# Shaping a minibinder for an actinomycete polyketide cyclase family protein

The target was a polyketide cyclase/dehydrase/lipid transport protein from Actinomycetes.

Target sequence: MDSTPAQTFDVLADLRSYPHWWREVREARQVGENAAELRCRSVLPYDLVFEAHHNAKDPDAGLLRADLLGDMDGTVSWRIFADGAGSRIVYDQQVVVCKPLVRRLALVSRPILKANHELMMRSGQRGLRTYLAGFQAAANPQALAAPQASEAPQASQAASNS

Starting binder: QFASFWRYVELLARGPGGSPEARARWRRELAEAHAELLAEIRRRLEEEEEEDEEEEFEVEKAEFYFDENGNFVAKYSYEYYYDQ

Predicted complex (target, then binder):
């Protein structure tokens, strides 16, 4: 229960994980301890290339914040909350899109950009959910499949909490 | 696979032409390409929404505008909840 928000935080904090779960994030290359260059491509046939530099990683507050620089300039953040048996995630993005093709498209069709952006975000959330479920199952599939008594820690269950 | 995207972009770059007939044809072709592209994106979005029906995805902010310096600003916020 309580480990789901913490696992979510760890995955979101790892910029190198993004290509593994977010379909539109095609590549991530580490460029610093807290920074990566990302190459993104939506269903539309163009790339957005930018660096993401974390400026806040607060697991106790469930807060991740990064500055973006490149084809997008600005900030993004994740806020992760425990919510009953599940989790609630809040994404916030404030960016300037610097790619000339996208700026031209924006002048004539905001509905295309809005729909494309929402498609990309929903794809990301589905990928994240699947990745977290597979991550937990891969770490300890036997413990996840069997009922567990809460009074006695199991070695395999303790390992899956790492 | 986005022939409709490249057609739309090519039409925008070419412009409406000089004669009234060329402008009318350009407007029709541009509207057709735009509608095809938007419909394709929305179809894919509907597929994503159907696969997420046991989950809640709510857009709280979607502001897309040009600022006073001509920069294209995208402010977007969503909340996602799953009950598993």
């Amino acid at each position: 229960m309580d480990s789901t928000p913490a696992q979510t935080f760890d995955v979101l904090a790892d910029l190198r994980s993004y290509p593994h779960w977010w379909r539109e994030v095609r590549e991530a290359r580490q460029v610093g301890e807290n920074a990566a260059e990302l190459r993104c491509r939506s269903v539309l046939p163009y790339d957005l290339v930018f660096e993401a530099h974390h400026n806040a990683k607060d697991p106790d507050a469930g807060l991740l914040r990064a500055d973006l620089l490149g084809d997008m300039d600005g900030t993004v953040s994740w806020r992760i909350f425990a919510d009953g048996a599940g989790s609630r995630i809040v994404y916030d993005q404030q960016v300037v899109v610097c790619k000339p093709l996208v700026r031209r498209l924006a002048l004539v069709s905001r509905p295309i950009l809005k729909a494309n952006h929402e498609l990309m975000m929903r794809s990301g959330q589905r990928g994240l959910r699947t990745y977290l479920a597979g991550f937990q199952a891969a770490a300890n599939p036997q413990a996840l499949a069997a009922p567990q008594a809460s009074e006695a820690p199991q070695a395999s269950q303790a390992a899956s909490n790492s | 696979q986005f022939a409709s995207f490249w057609r739309y972009v090519e039409l925008l770059a070419r412009g409406p032409g000089g004669s009234p007939e060329a402008r009318a044809r350009w407007r029709r072709e541009l509207a057709e390409a735009h509608a095809e592209l938007l419909a394709e994106i929305r179809r894919r979005l509907e597929e994503e929404e159907e696969e997420d029906e046991e989950e809640e995805f709510e857009v709280e902010k979607a502001e897309f505008y040009f600022d006073e310096n001509g920069n294209f600003v995208a402010k977007y916020s969503y909340e996602y909840y799953y009950d598993q």

All effects on binding described here were estimated from modeled structures, and neither has been tested by experiment.

## The paired strand and its neighbors

The first mutant combined F2Q, E55D and Y76P. Binder F2 had touched target V43 and P45, E55 had paired with target R129, and Y76, on the second strand, had rested against target Y91, H117 and M121. The result was a predicted loss. D55 kept the salt bridge, but Q2 left target V43 and P76 left target Y91 and M121. Proline may have been a poor fit within a strand.

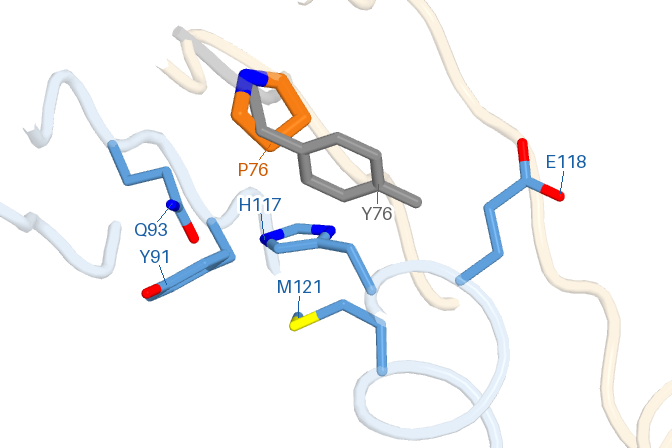
Y76P near target Y91, Q93, H117 and M121, with the old side chain gray, the new one orange and target residues blue. In every panel, a dashed line is a polar contact in that particular model; the text follows the consensus of the predictions, so the two can differ.

F66G, F72I and Y76L replaced that tyrosine and the strand phenylalanines lying against target V97, A106, L107 and L113. Predicted binding held about level. G66 only grazed the target, while I72 and L76 kept their backbone hydrogen bonds, suggesting that strand pairing could survive without these rings.

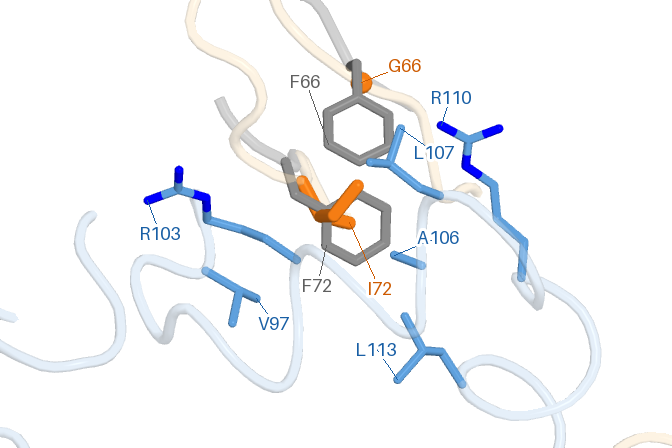
F72I and F66G beside target V97, R103, A106 and L107.

Y76L returned alongside F72Y and L37F, which replaced a second-helix leucine touching target I112. This brought a large predicted loss, although F37 added target L44 and Y72 added target V102. L76 no longer reached target H117, but since it had been tolerated before, the bulkier partners may have disturbed the fit.

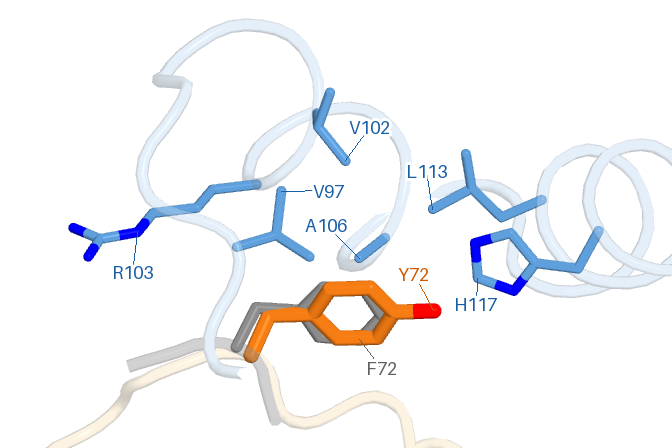
F72Y among target V97, V102, A106 and L113.

Next came F5Y, V9T and L38Y. In the binder's helices, F5 had nestled among target P45, Y46, L101 and L105, V9 had no stable partner, and L38 had covered target P111 and I112. The prediction barely moved. Y5 lost those leucines while Y38 gained target A115, possibly an even trade.

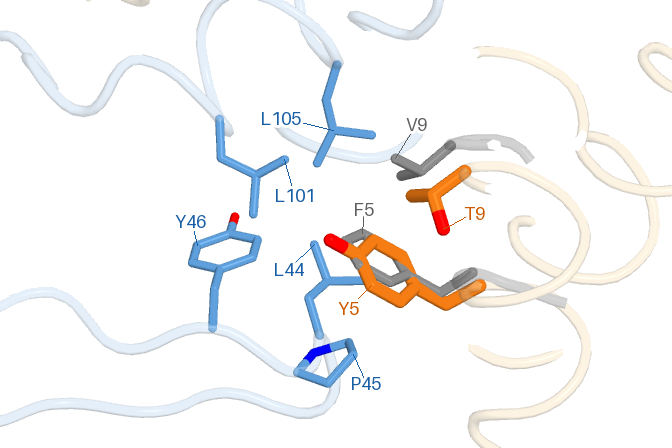
F5Y and V9T with target P45, Y46, L101 and L105.

F2R, F66W and S77Y altered contacts with target P45, A106 and the Y91 backbone, respectively. Predicted binding was essentially unchanged. R2 disengaged and Y77 lost serine's hydrogen bond, perhaps offset by W66 reaching target R103 and Y77 reaching target V90.

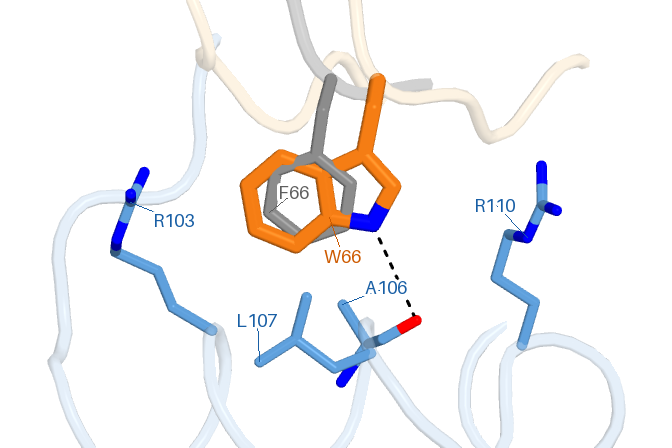
F66W beside target R103, A106 and L107.

## The strand's end and the second helix

L38E, Y80F and Y82H changed the leucine over target P111 and I112 and the tyrosines against target Q125 and S87. A predicted loss followed, leaving the starting design as the running best. F80 and H82 found additional partners, but E38 lost target P111. A charge beside that nonpolar patch was plausibly costly.

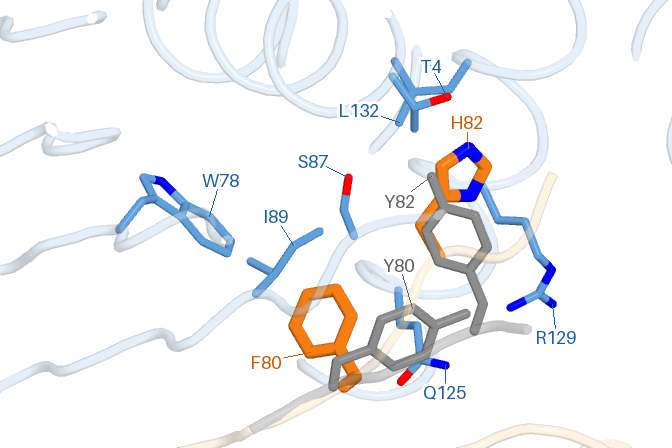
Y82H and Y80F near target W78, S87, I89 and R129.

Another mutant carried F2D, E51A and Y80W. Binder F2 had touched target V43 and P45, E51 had paired with target R126, and Y80's ring had met target Q125. The trio gave a predicted gain and became the running best. While D2 and A51 shed contacts, W80 spread across target W21, W78, I89, M121, G124, Q125 and L128. Its broad indole probably filled this largely hydrophobic pocket, though it was not tested alone.

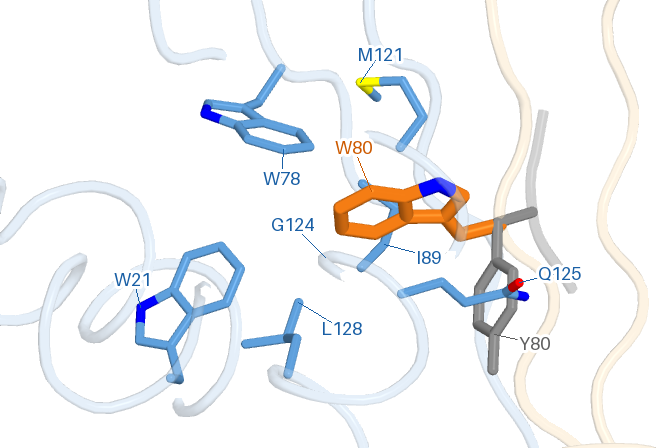
Y80W among target W21, W78, I89, M121 and L128.

On that background, H34L, L38F and E79R replaced a hydrogen-bond partner of target S109, the leucine over target I112, and a salt-bridge partner of target R88. The models showed a loss. L34 could not make the hydrogen bond, and R79 set a positive charge beside target R88. Either may have contributed.

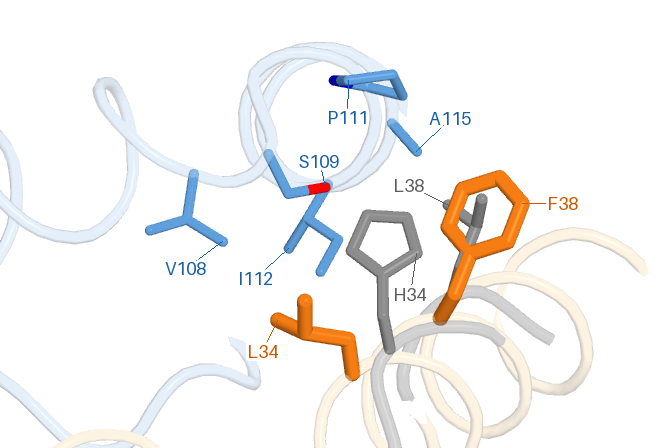
L38F and H34L beside target S109, P111 and I112.

L45I, F66P and N71R followed. Binder L45 had leaned on target E118, L119 and R122, F66 on target A106 and L107, and N71 on target V96. A predicted gain made this the running best. I45 added target A115, perhaps seating the helix more snugly. Yet P66 disengaged, R71 gained nothing and binder F72 lost its backbone pairing, so the contacts explained the result only partly.

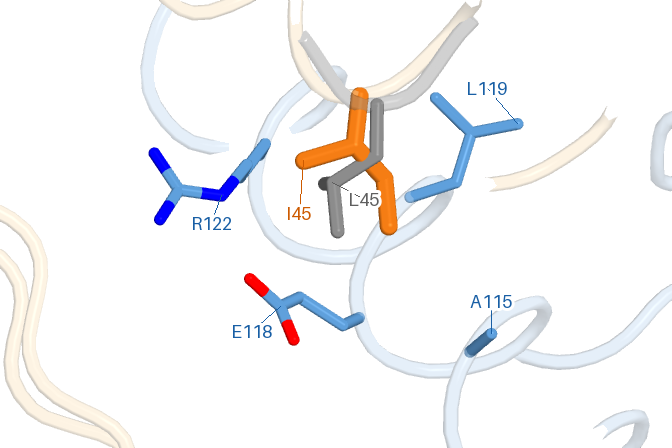
L45I against target A115, E118, L119 and R122.

I45V, F64Y and Y78L changed that isoleucine, a ring against target R110, L113 and K114, and a ring against target H117, E118 and M121. Together they produced a predicted loss. Y64 hydrogen-bonded to target H117, but V45 retained only target L119, and L78 abandoned the ring's partners for target Q125. The smaller side chains probably covered the target helix less well.

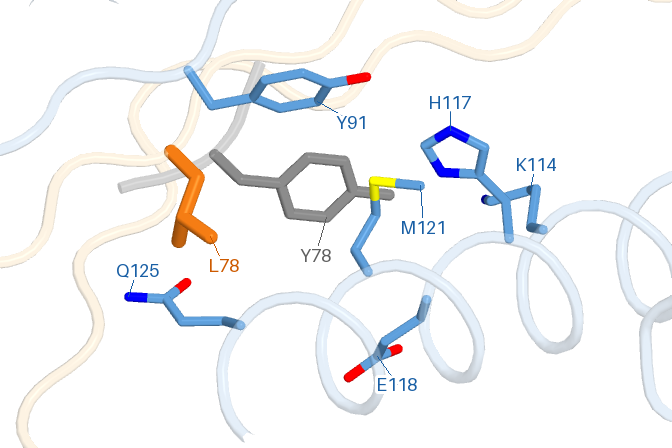
Y78L near target Y91, H117, M121 and Q125.

Then came I41L, E56D and Y76I. Binder I41 had touched target A115, N116 and L119, E56's backbone had bonded to target Q125, and Y76 had lain against target Q93 and H117. The predicted loss was large. L41 shifted to target I112 and A115, and I76 lost its packing against target Q93. Backbone bonds at the substituted sites survived, pointing to side-chain shape as a possible cause.

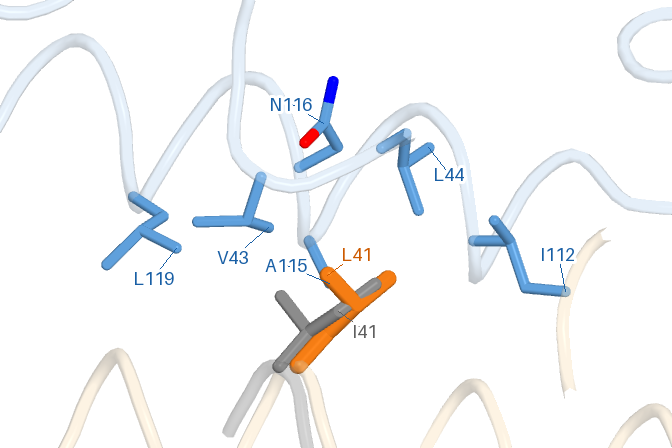
I41L with target I112, A115, N116 and L119.

## The helices and the connecting loop

F5Y reappeared with E63K and Y81H. Binder F5 had reached target L101 and L105, E63 had no lasting contact, and Y81 had touched target R88. This mutant registered a predicted loss. H81 kept its partner and Y5 again left those leucines, but F5Y had been tolerated earlier, so the cause remained unclear.

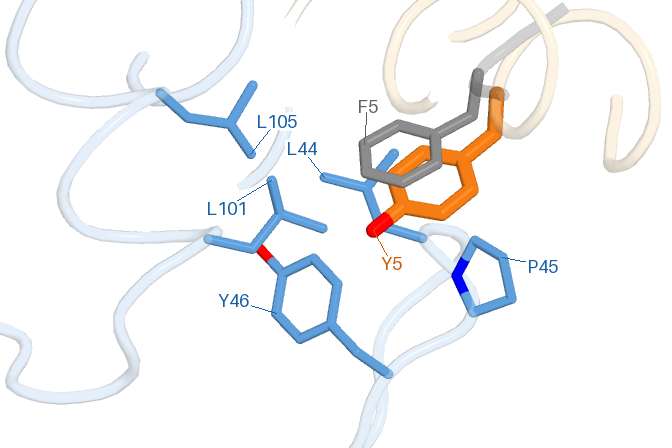
F5Y beside target L44, P45, Y46, L101 and L105.

R44F, I45M and A74S altered helix residues spanning target V43 and A115 through R122, plus an alanine paired with target V95. They caused a large predicted loss. F44 kept arginine's partners and S74 added a hydrogen bond, while M45 lost target A115. Helix packing may have suffered, though these modest changes hardly explained the size of the drop.

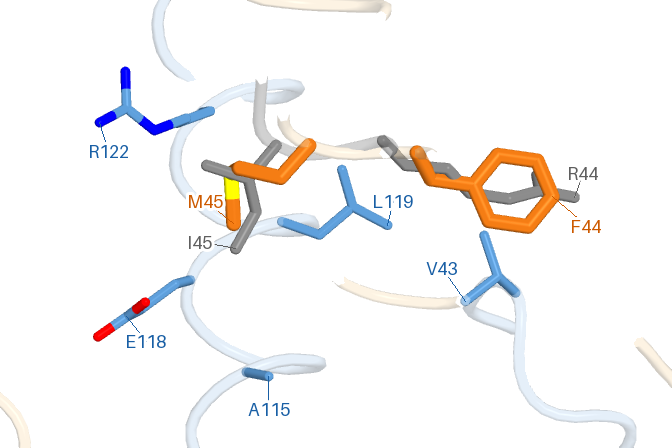
I45M and R44F near target V43, A115, L119 and R122.

E55L, A62Q and R71E changed residues touching target R129, K114 and V96, respectively. The outcome was a predicted gain, and all were carried into the running best. In the loop, L55 lay along target Q125, R126 and R129, plausibly against their nonpolar stems. Q62 added a hydrogen bond to the backbone of target K114, and E71 formed a salt bridge with target R103. Any of these could have helped.

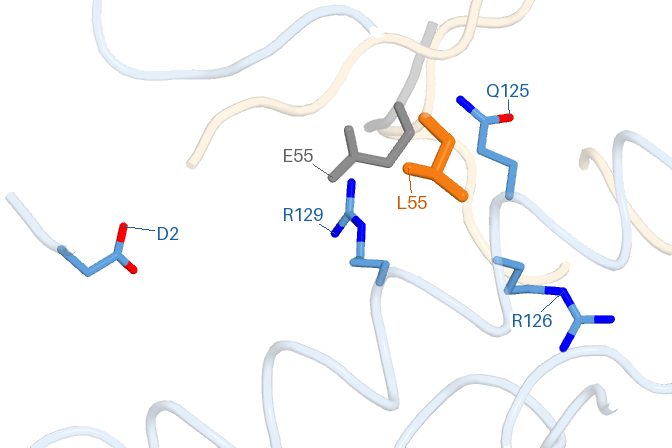
E55L beside target Q125, R126 and R129.

L12M, R44K and F72L came next. Binder L12 had touched target V108, R44 target V43 and L119, and F72 target L107 and R110. No clear predicted change emerged. M12 merely brushed the surface, K44 kept its partners, and L72 met target A106 and R110, suggesting some tolerance for similar chemistry.

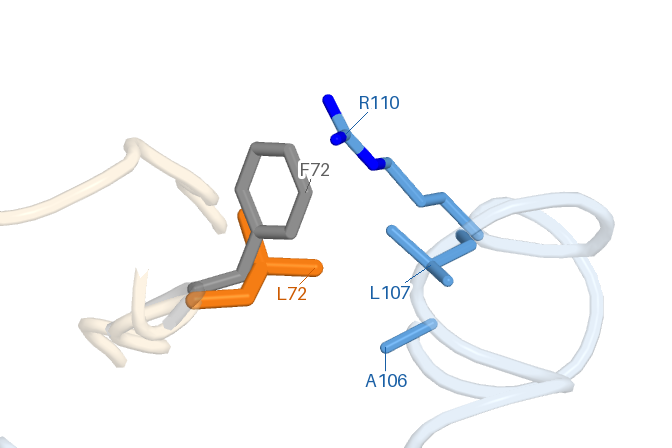
F72L near target A106, L107 and R110.

## Both ends of the paired strand

I45Q, F72P and Y81F replaced side chains resting on target A115, L107 and R88, among others. Predicted binding stayed comparable. P72 and F81 remained in contact, and Q45 hydrogen-bonded to the backbone of target A115, perhaps compensating for reduced packing.

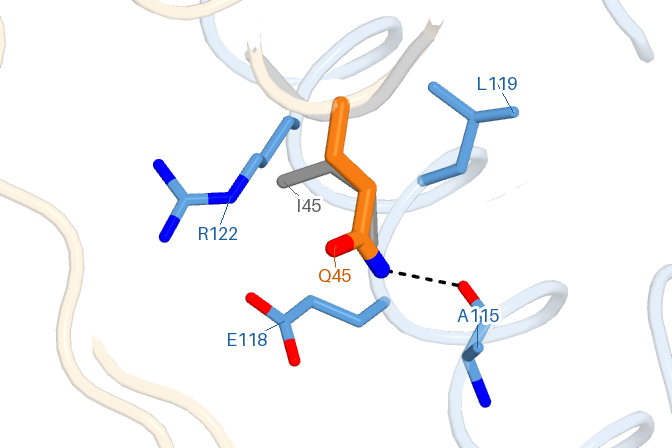
I45Q with target A115, E118, L119 and R122.

E56N, Q62W and W80Y changed residues bonded to target Q125 and K114, along with the pocket tryptophan. A large predicted loss resulted. N56 disengaged, W62 found target H117 and E118, and Y80 kept only its backbone pairing with target I89. Vacating the pocket seemed the likeliest reason.

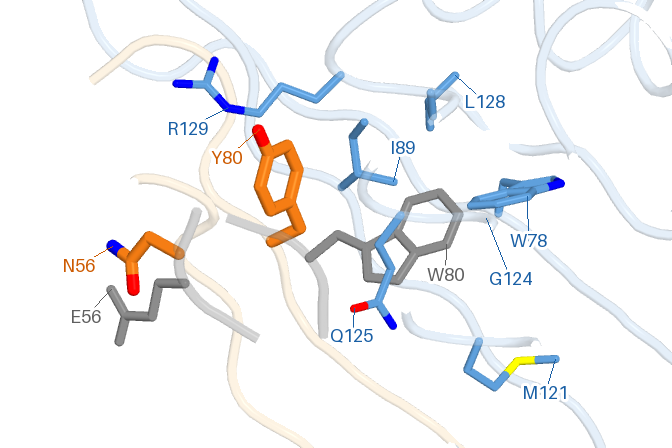
W80Y and E56N near target W78, I89, M121 and Q125.

E71N, F72A and E79K replaced the salt-bridge partners of target R103 and R88 and the ring against target L107 and R110. The prediction was about even. Those bridges vanished, A72 made only glancing contact, and K79 sat near the like charge of target R88. These interactions apparently mattered little, which also weakened repulsion as an explanation for the earlier E79R mutant.

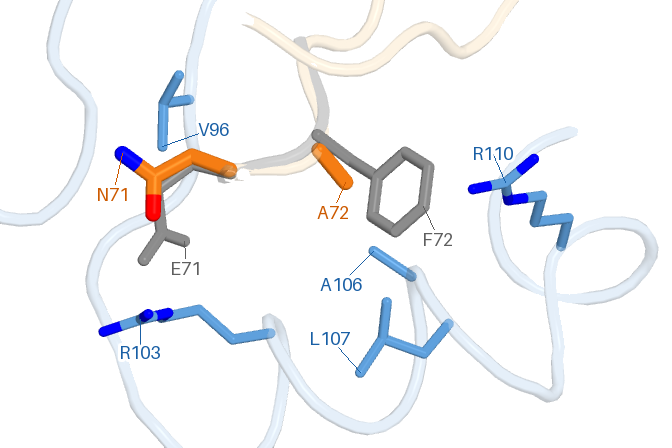
F72A and E71N beside target V96, R103, L107 and R110.

## What this target wants from a binder

The best design overall carried F2D, L45I, E51A, E55L, A62Q, F66P, N71E and Y80W. It showed a large predicted gain over the start, with a confidently modeled interface.

Final binder: QDASFWRYVELLARGPGGSPEARARWRRELAEAHAELLAEIRRRIEEEEEADEELEFEVEKQEFYPDENGEFVAKYSYEWYYDQ

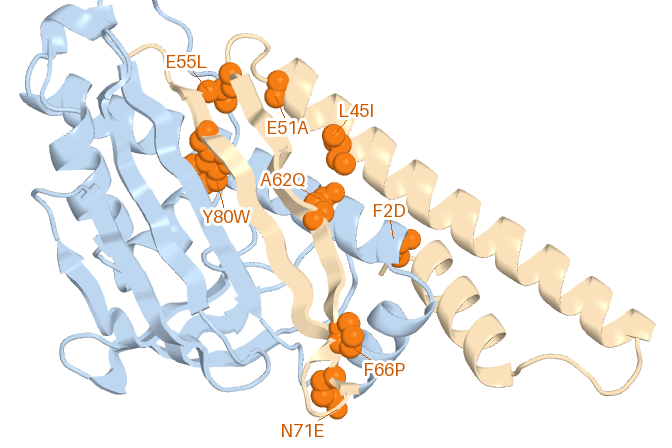
The final complex, with the target pale blue, the binder pale orange and side chains that differ from the start as orange spheres.

The predictions favored a binder strand paired with target S87 through V95, with tryptophan at binder position 80 filling the pocket lined by target W21, W78, I89 and M121. They also favored keeping binder Y76 and Y78 against target H117, although leucine at 76 was tolerated once.

On the binder's second helix, the models preferred isoleucines at 41 and 45 against target A115 and L119, and leucines at 37 and 38 over target I112. Acidic binder residues 48, 49 and 52 met target arginines, but were never varied. Binder L55, Q62 and E71 were favored as a group, while positions 66 and 72 accepted diverse side chains.

The predictions argued against proline at binder position 76, a negative charge at 38, and smaller side chains at 78 or 80. Because substitutions always came in groups, each single-position preference remains an inference.